Side-chain edits in a nanobody against a Bacteroides HNH motif protein

The starting design is a 121-residue nanobody that sets all three CDR loops against a Bacteroides protein containing an HNH endonuclease signature motif. All structures and binding effects here are computed, not measured.

Target sequence: MPVLILFCLKKFYRTAIIIFSKATLVQDGLRKDASGEYIHRDAYGKAEHPWGWEVDHIKPISEGGTNKLSNLRPLNIPANRGRNN

Starting nanobody: QVQLQESGGGLEQPGGSLRLSCATSGVISSILTMGWYRQAPGKQRELVATFNDSGRANYADFVEGRFTISRDNAKNTVYLQMNGLRPEDTAVYYCHAYILGRGTGRILSYWGQGTQVTVSS

Predicted complex (target, then binder):
């Protein structure tokens, strides 16, 4: 694997881990998002996984939110995308 | 040692209803999430519905409000009420559970054998 690709993957993985770690700890690798849904460290971006998660804005950009880490949270994909309101 | 057993599959007409059951048995510490998946011939297995231990249910978009997942906590049994059945719902339906292993802290994955749902065209 080229060194540049490895550096990019490592930086992205660090950012995802930081965001994931903001969720409430259940046990190693397993957390609950802000809505109480399970998320797993190894399920980042996995929409078919029941514990798949993605990055969400706490305050939406359209309402003045930013892309700073303080405004980012992990959110369960099935719950967030399957929602019926 | 955990075992999942599905039941309630069968043959239905379009617009009909079926209720699937998934009973869990064996030495069970904590069931974190239970769910239903389906696999039609020639297709990949896909998530239908989940139910976590907080009582929250989630559904795939194709369900379109037609299915309801529920749990009987006293029996460790999960149900899938299927209404408005369509021919494209024809598949083997599998029950799945993520369970926390007693003493190890490991998350264990268990699958049932599947129950056939067939909706005539």
């Amino acid at each position: 694997m080229p060194v540049l690709i490895l550096f990019c993957l490592k930086k992205f993985y660090r950012t995802a881990i930081i965001i994931f770690s903001k969720a409430t700890l259940v046990q190693d690798g397993l957390r609950k998002d802000a809505s109480g849904e399970y998320i797993h460290r190894d399920a980042y971006g996995k929409a078919e996984h029941p514990w798949g998660w993605e990055v969400d804005h706490i305050k939406p950009i359209s309402e003045g939110g930013t892309n700073k880490l303080s405004n980012l949270r992990p959110l369960n994909i099935p719950a967030n995308r399957g929602r019926n309101n | 040692q955990v075992q999942l057993q599905e039941s309630g599959g069968g043959l239905e007409q379009p617009g009909g209803s079926l209720r699937l059951s998934c009973a869990t048995s064996g030495v069970i510490s904590s069931i974190l999430t239970m769910g239903w998946y389906r696999q039609a011939p020639g297709k990949q297995r896909e998530l239908v519905a989940t139910f976590n231990d907080s009582g929250r249910a989630n559904y795939a978009d194709f369900v379109e409000g037609r299915f309801t997942i529920s749990r009987d906590n006293a029996k460790n049994t999960v149900y899938l009420q299927m209404n408005g059945l369509r021919p494209e719902d024809t598949a083997v339906y599998y029950c799945h559970a993520y369970i926390l292993g007693r003493g190890t802290g490991r998350i264990l994955s268990y699958w049932g054998q599947g129950t056939q749902v067939t909706v005539s065209s």

Numbering is sequential along each chain, not by an antibody scheme. CDR1 and CDR3 meet around target W51, while CDR2 lies along the strand carrying target E37 and Y38 and reaches the helical P78 and A79. Edits are always in the binder, and each mutant is built on the baseline, the best design so far.

The first mutant is N58V/H96V/Y98V. N58 in CDR2 hydrogen-bonds to target E37 and rests on P78 and A79. In CDR3, H96 has no stable contact, while Y98 bonds to target H49 and covers P50 and W51. The interface is predicted to bind better, and this becomes the baseline. Both hydrogen bonds go, but V58 keeps P78 and A79, and V98 keeps W51. The pose shifts, pairing the backbones of binder Y59 and target R83. Compact nonpolar side chains may allow a better seating, though no single edit can be credited.

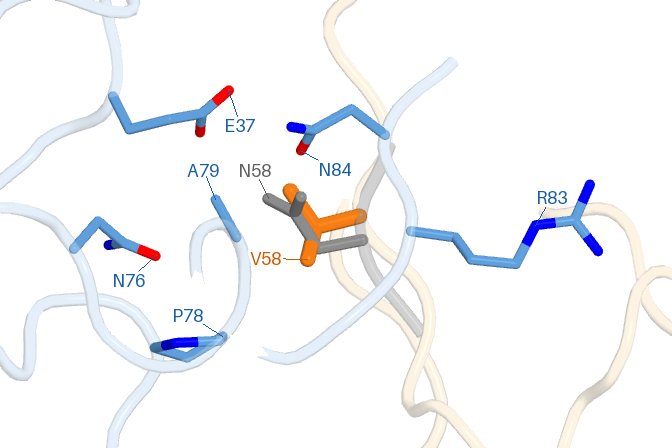
N58V near target E37, P78 and A79, with the old side chain gray, the new one orange and target residues blue. Throughout, dashed lines are the polar contacts of just the one model drawn; the description keeps to bonds found in a majority of the models.

I99T alters a CDR3 residue that only grazes target W51. The predicted hold on the target tightens, and the edit is carried forward. Threonine grazes W51 just as lightly, so the contacts do not explain the gain.

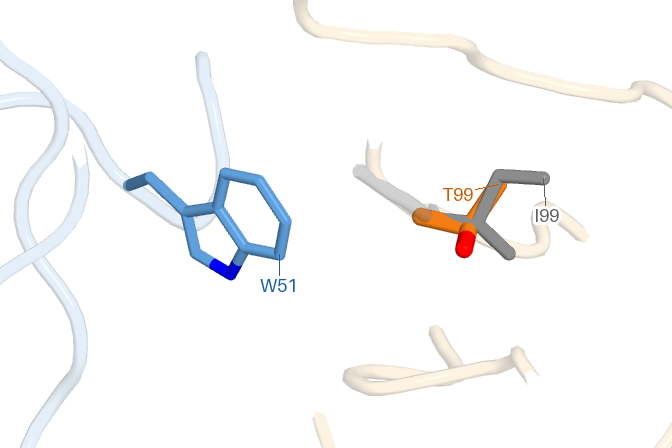
I99T beside target W51.

In N52M/T104I, N52 of CDR2 lies against target Y38, and T104 of CDR3 has no lasting contact. Predicted binding comes out far weaker than for the baseline, with no reliable pose. Methionine may be too long or too nonpolar for the place beside the target strand.

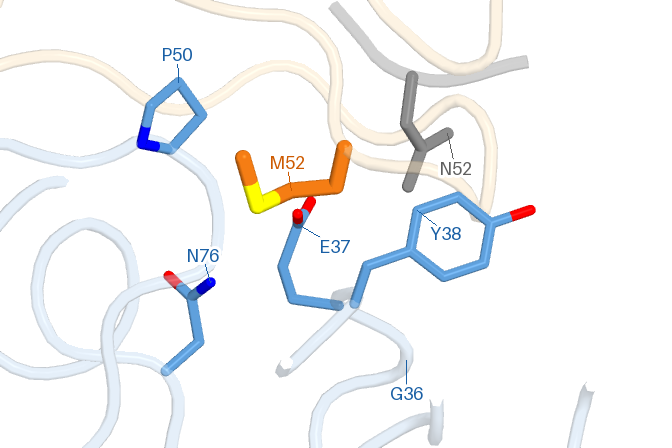
N52M laid onto the earlier pose, near target G36, E37 and Y38.

T33F/V98Y changes two residues that touch target W51, with T33 in CDR1 also hydrogen-bonding to it. The binder is predicted to be far less potent, and no dependable complex emerges. Phenylalanine cannot supply threonine's hydroxyl, and the added rings may crowd the tryptophan.

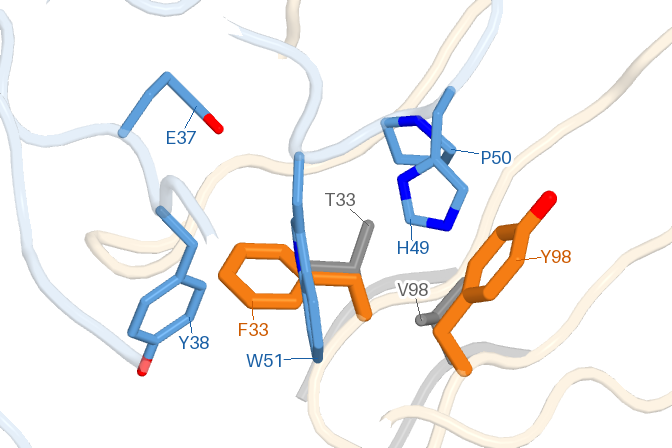
T33F/V98Y laid onto the earlier pose, near target H49, P50 and W51.

In L32Y/S54G/Y59K, L32 of CDR1 packs against target W51. In CDR2, S54 brushes target K32, and Y59 makes the backbone pairing with R83. The interface is predicted to bind about as well, and the baseline stays. Y32 only skims target Y38 and W51, and G54 and K59 have no stable contacts. New packing by binder I31 and V98 may offset these losses.

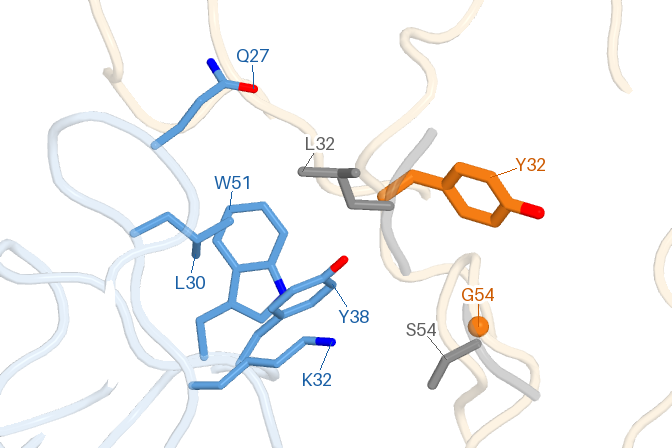
L32Y/S54G near target K32, Y38 and W51.

R56L/L100K replaces the CDR2 arginine that forms a salt bridge with target E37 and hydrogen-bonds to S35 and N84, along with the CDR3 leucine lying on target Q27, L30 and W51. The predicted hold loosens sharply, leaving no trustworthy pose. Each edit plausibly mismatches its surroundings, putting a nonpolar group among polar partners and a charge on a largely nonpolar patch.

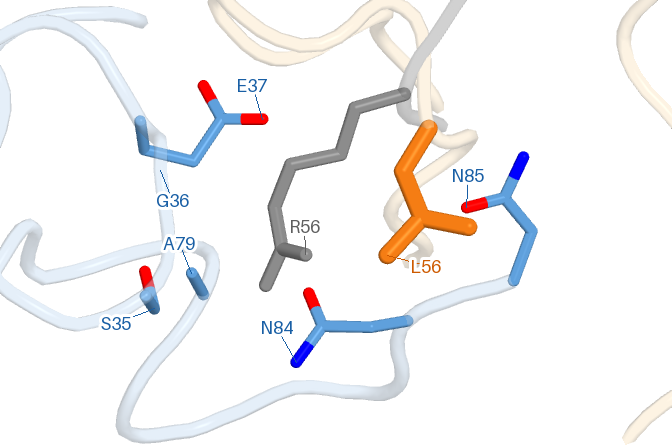
R56L laid onto the earlier pose, near target S35, E37 and N84.

In D53S/V58K/V98E, D53 of CDR2 hydrogen-bonds to target Y38, V58 rests on E37, P78 and A79, and V98 touches W51. Computed binding comes out weaker than for the baseline. K58 bonds to target N76 and E98 to H49, but S53 hardly reaches Y38, and binder L47 leaves target P78. The new polar contacts apparently do not repay the lost bond and packing.

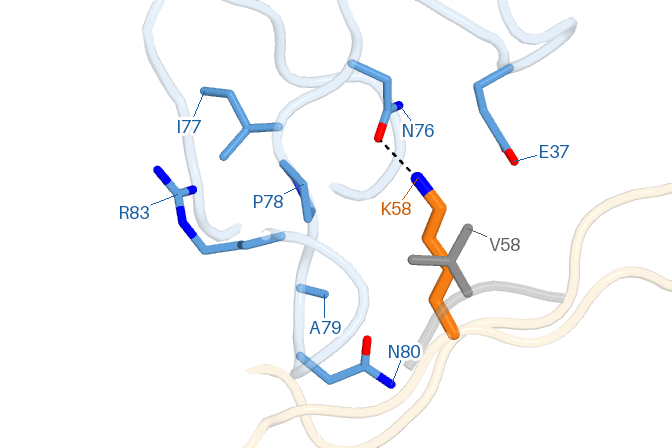
V58K near target N76, P78 and A79.

In N52I/S54D/G105S, N52 leans on target Y38, S54 grazes K32, and the CDR3 backbone at G105 bonds to target H40. The binder is predicted to be much less potent, and its placement is uncertain. This second nonpolar replacement suggests that position 52 prefers a small polar residue, although neither was tested alone.

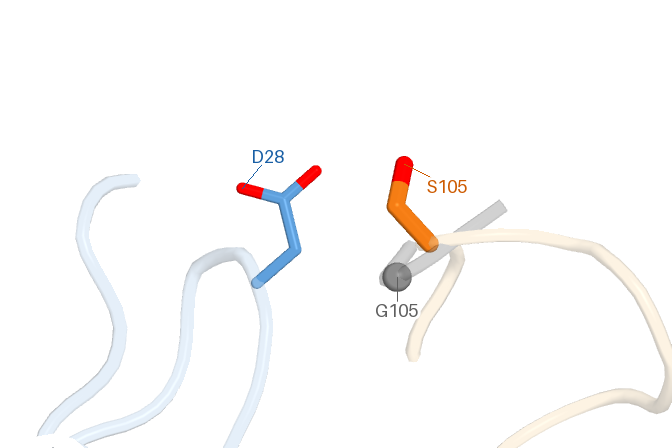
G105S laid onto the earlier pose, near target D28.

L32N/G105T changes the leucine on target W51 and the glycine whose backbone bonds to target H40. The interface is predicted to bind better, and both edits join the baseline. N32 keeps W51 and adds packing and a hydrogen bond to target Y38, while T105 keeps H40 and reaches D28. CDR2 also gains bonds to target K32, S35 and G36. An amide seems well suited to the edge of the aromatic patch, though the two edits are not separated.

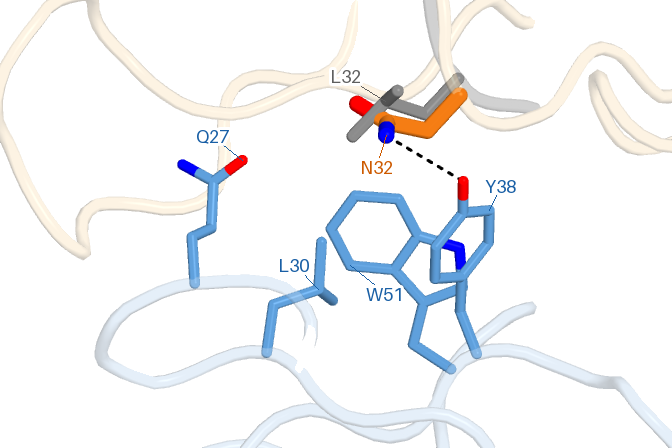
L32N near target L30, Y38 and W51.

In T33L/V58D/Y59V, T33 bonds to target W51, V58 sits on E37, P78 and A79, and Y59 pairs with the R83 backbone. The modelled hold loosens greatly, and no pose is credible. Leucine lacks the hydroxyl for W51, and aspartate may be repelled by target E37.

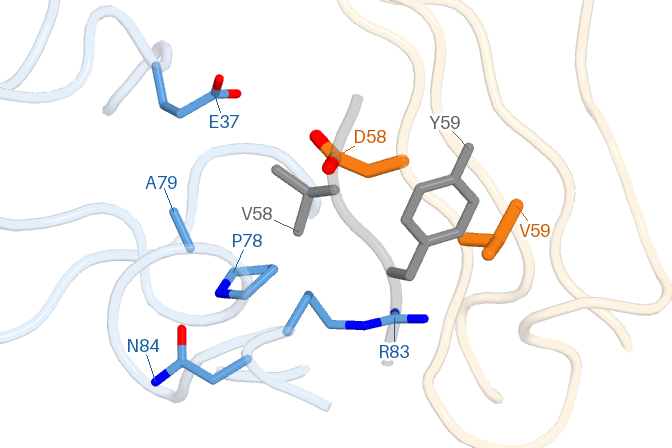
V58D/Y59V near target E37, P78, A79 and R83.

In N32H/A57R/T99S, N32 bonds to target Y38, A57 of CDR2 pairs its backbone with target N85, and T99 skims W51. Predicted binding comes out weaker than for the baseline. H32 packs against target L30, Y38 and W51 without the hydrogen bond, and S99 still skims W51. R57 scarcely meets N85, and binder R56 loses its salt bridge, suggesting that the long side chain unsettles CDR2.

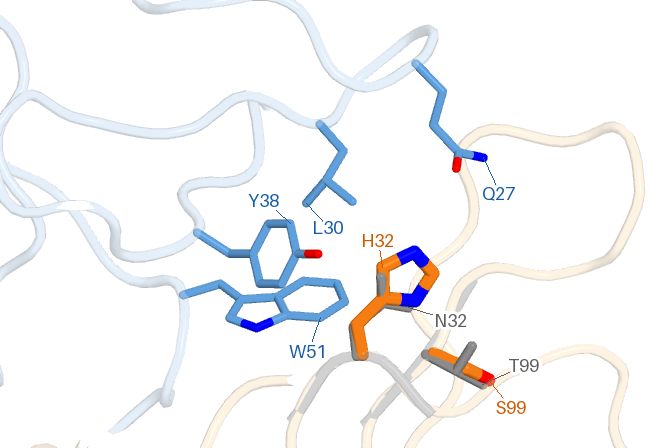
N32H/T99S near target L30, Y38 and W51.

R56Y/V58A/L100N alters the arginine bridging to target E37, the valine on P78 and A79, and the leucine on L30 and W51. Predicted potency falls steeply, with no convincing pose. Losing a charge pair while trimming nonpolar surface at both other sites probably leaves too little to anchor the binder.

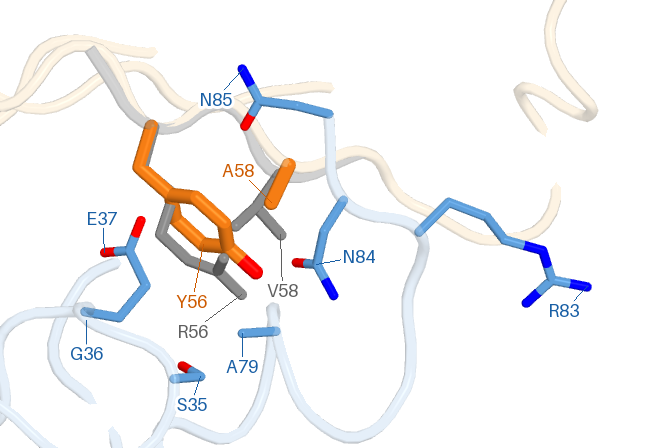
R56Y/V58A laid onto the earlier pose, near target S35, E37, A79 and N84.

In D53E/R56G, D53 bonds to target Y38, and R56 engages S35, G36, E37 and N84. The interface is predicted to bind far worse. E53 packs on target E37 and Y38 but loses the Y38 bond, G56 holds nothing, and binder N32 leaves Y38 and W51. The arginine's charge and reach may help position even CDR1.

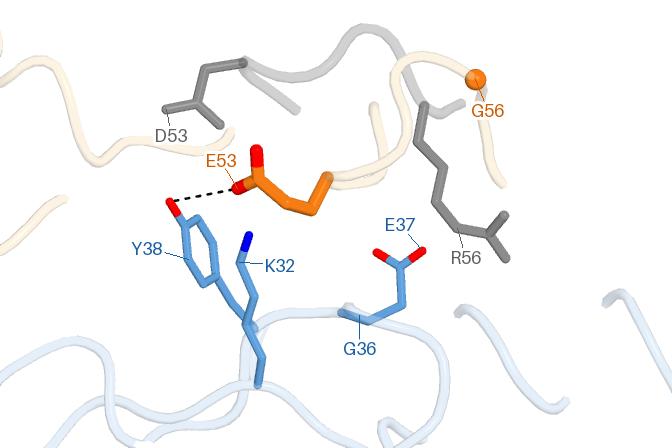
D53E/R56G near target G36, E37 and Y38, with the old binder laid onto the new pose.

V58K/T105G changes the valine on target E37, P78 and A79 and the threonine against target D28. The predicted hold loosens. K58 gives up P78 and makes no salt bridge with E37, while G105 keeps the H40 bond but not D28. Binder R56 also loses bonds to target S35 and N84, so lysine may disturb its neighbor.

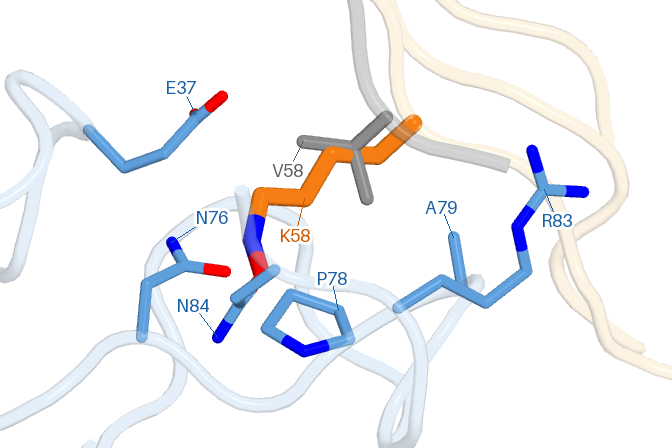
V58K near target E37, P78 and A79.

In V98M/I107T, both in CDR3, V98 touches target W51, and I107 lies on H40, H49 and W51. Modelled binding comes out weaker than for the baseline. M98 reaches target P50 as binder T50 loses it, and T107 no longer meets H49. Methionine may merely displace an existing contact, while threonine covers less of the rings.

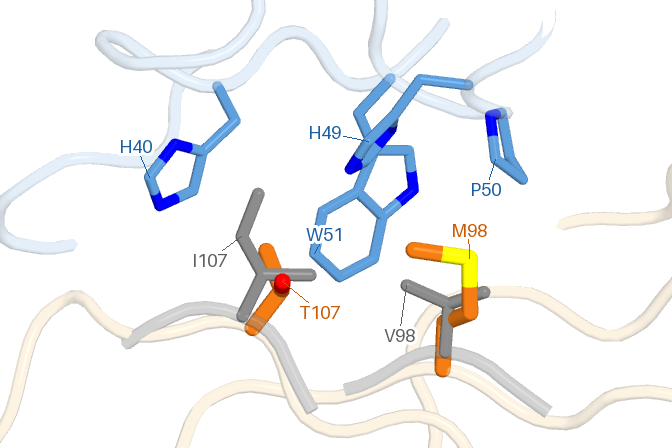
V98M/I107T near target H40, H49, P50 and W51.

N32L/D53S/V58N replaces both residues that hydrogen-bond to target Y38, plus the valine on P78 and A79. The binder is predicted to be far less potent and has no settled pose. L32 and N58 were both present in the starting design, so their combination with the loss of D53 may be what matters.

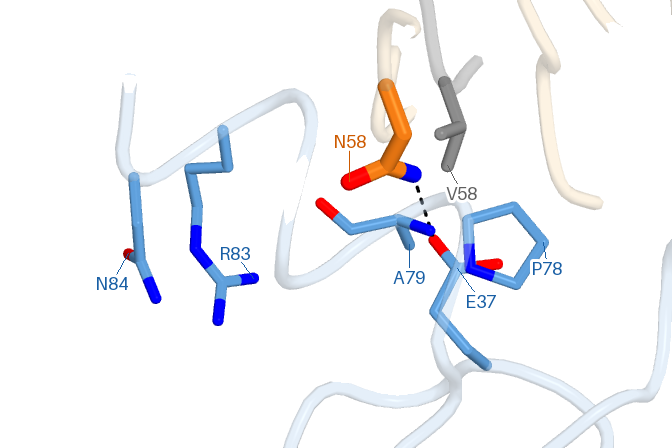
V58N near target E37, P78 and A79.

In V58I/L100F/I107V, V58 rests on target E37, P78 and A79, L100 on Q27, L30 and W51, and I107 on H40, H49 and W51. The interface is predicted to bind much worse. I58 adds target G82 and F100 adds H40, but V107 loses H49, and binder T50 and N52 come off target P50 and Y38. With the chemistry still nonpolar, size and shape are the likely cause.

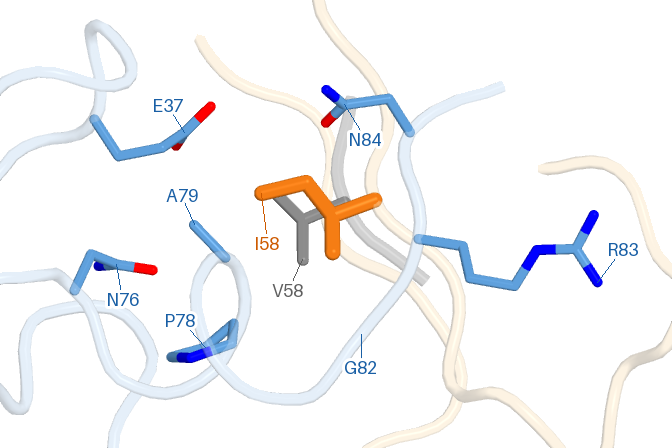
V58I near target P78, A79 and G82.

In T50S/D53N/L100T, T50 of CDR2 packs on target P50, D53 bonds to Y38, and L100 spans Q27, L30 and W51. The predicted hold loosens markedly. S50 loses the proline, N53 touches Y38 without bonding, and T100 bonds to target Q27 but leaves L30. Binder N32 also disengages. Even modest losses of bulk or charge seem to add up here.

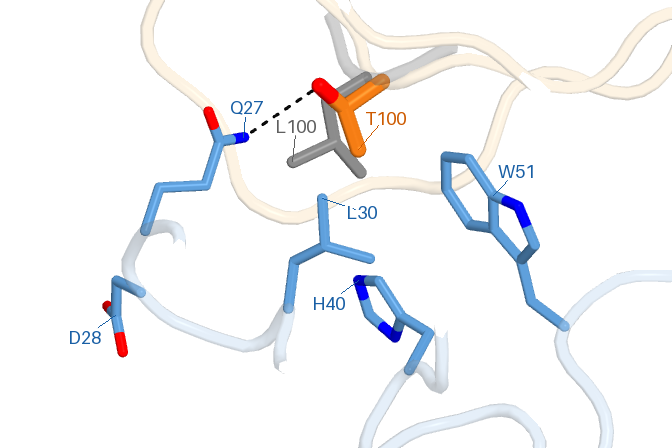
L100T near target Q27, L30 and W51.

The best design overall is L32N/N58V/H96V/Y98V/I99T/G105T, which has a confidently modelled interface and is predicted to bind far better than the start.

Final nanobody: QVQLQESGGGLEQPGGSLRLSCATSGVISSINTMGWYRQAPGKQRELVATFNDSGRAVYADFVEGRFTISRDNAKNTVYLQMNGLRPEDTAVYYCVAVTLGRGTTRILSYWGQGTQVTVSS

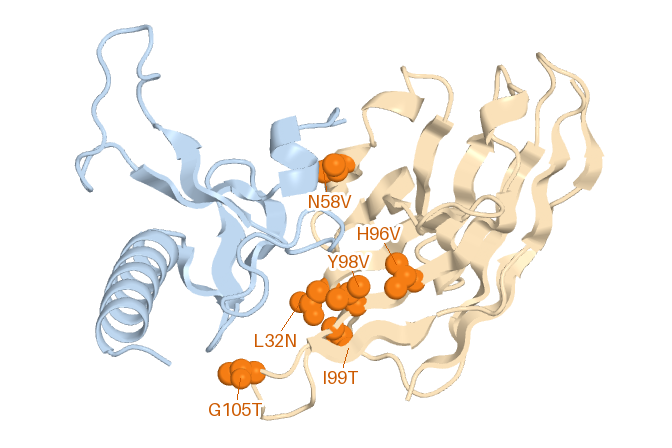
The final complex, with the target pale blue, the binder pale orange and side chains that differ from the start as orange spheres.

The predictions favor a binder that surrounds target W51 with medium-sized aliphatic side chains, V98, L100 and I107, and offers it a hydroxyl from T33. Along the target strand they favor short polar residues, with N32 and D53 bonding to target Y38 and N52 to G36 and E37. Binder R56 supplies the positive charge and reach for target E37, S35 and N84. Binder V58 fits against target P78 and A79, while the CDR2 backbone pairs with target R83 and N85. Threonine is favored at binder position 99 and, alongside N32, at 105. The predictions disfavor replacing R56 or D53, placing nonpolar residues at 33 or 52, putting a charge at 58, and changing the size or polarity of 100 and 107. Most of these edits were made in combination, so the preferences are inferred rather than isolated.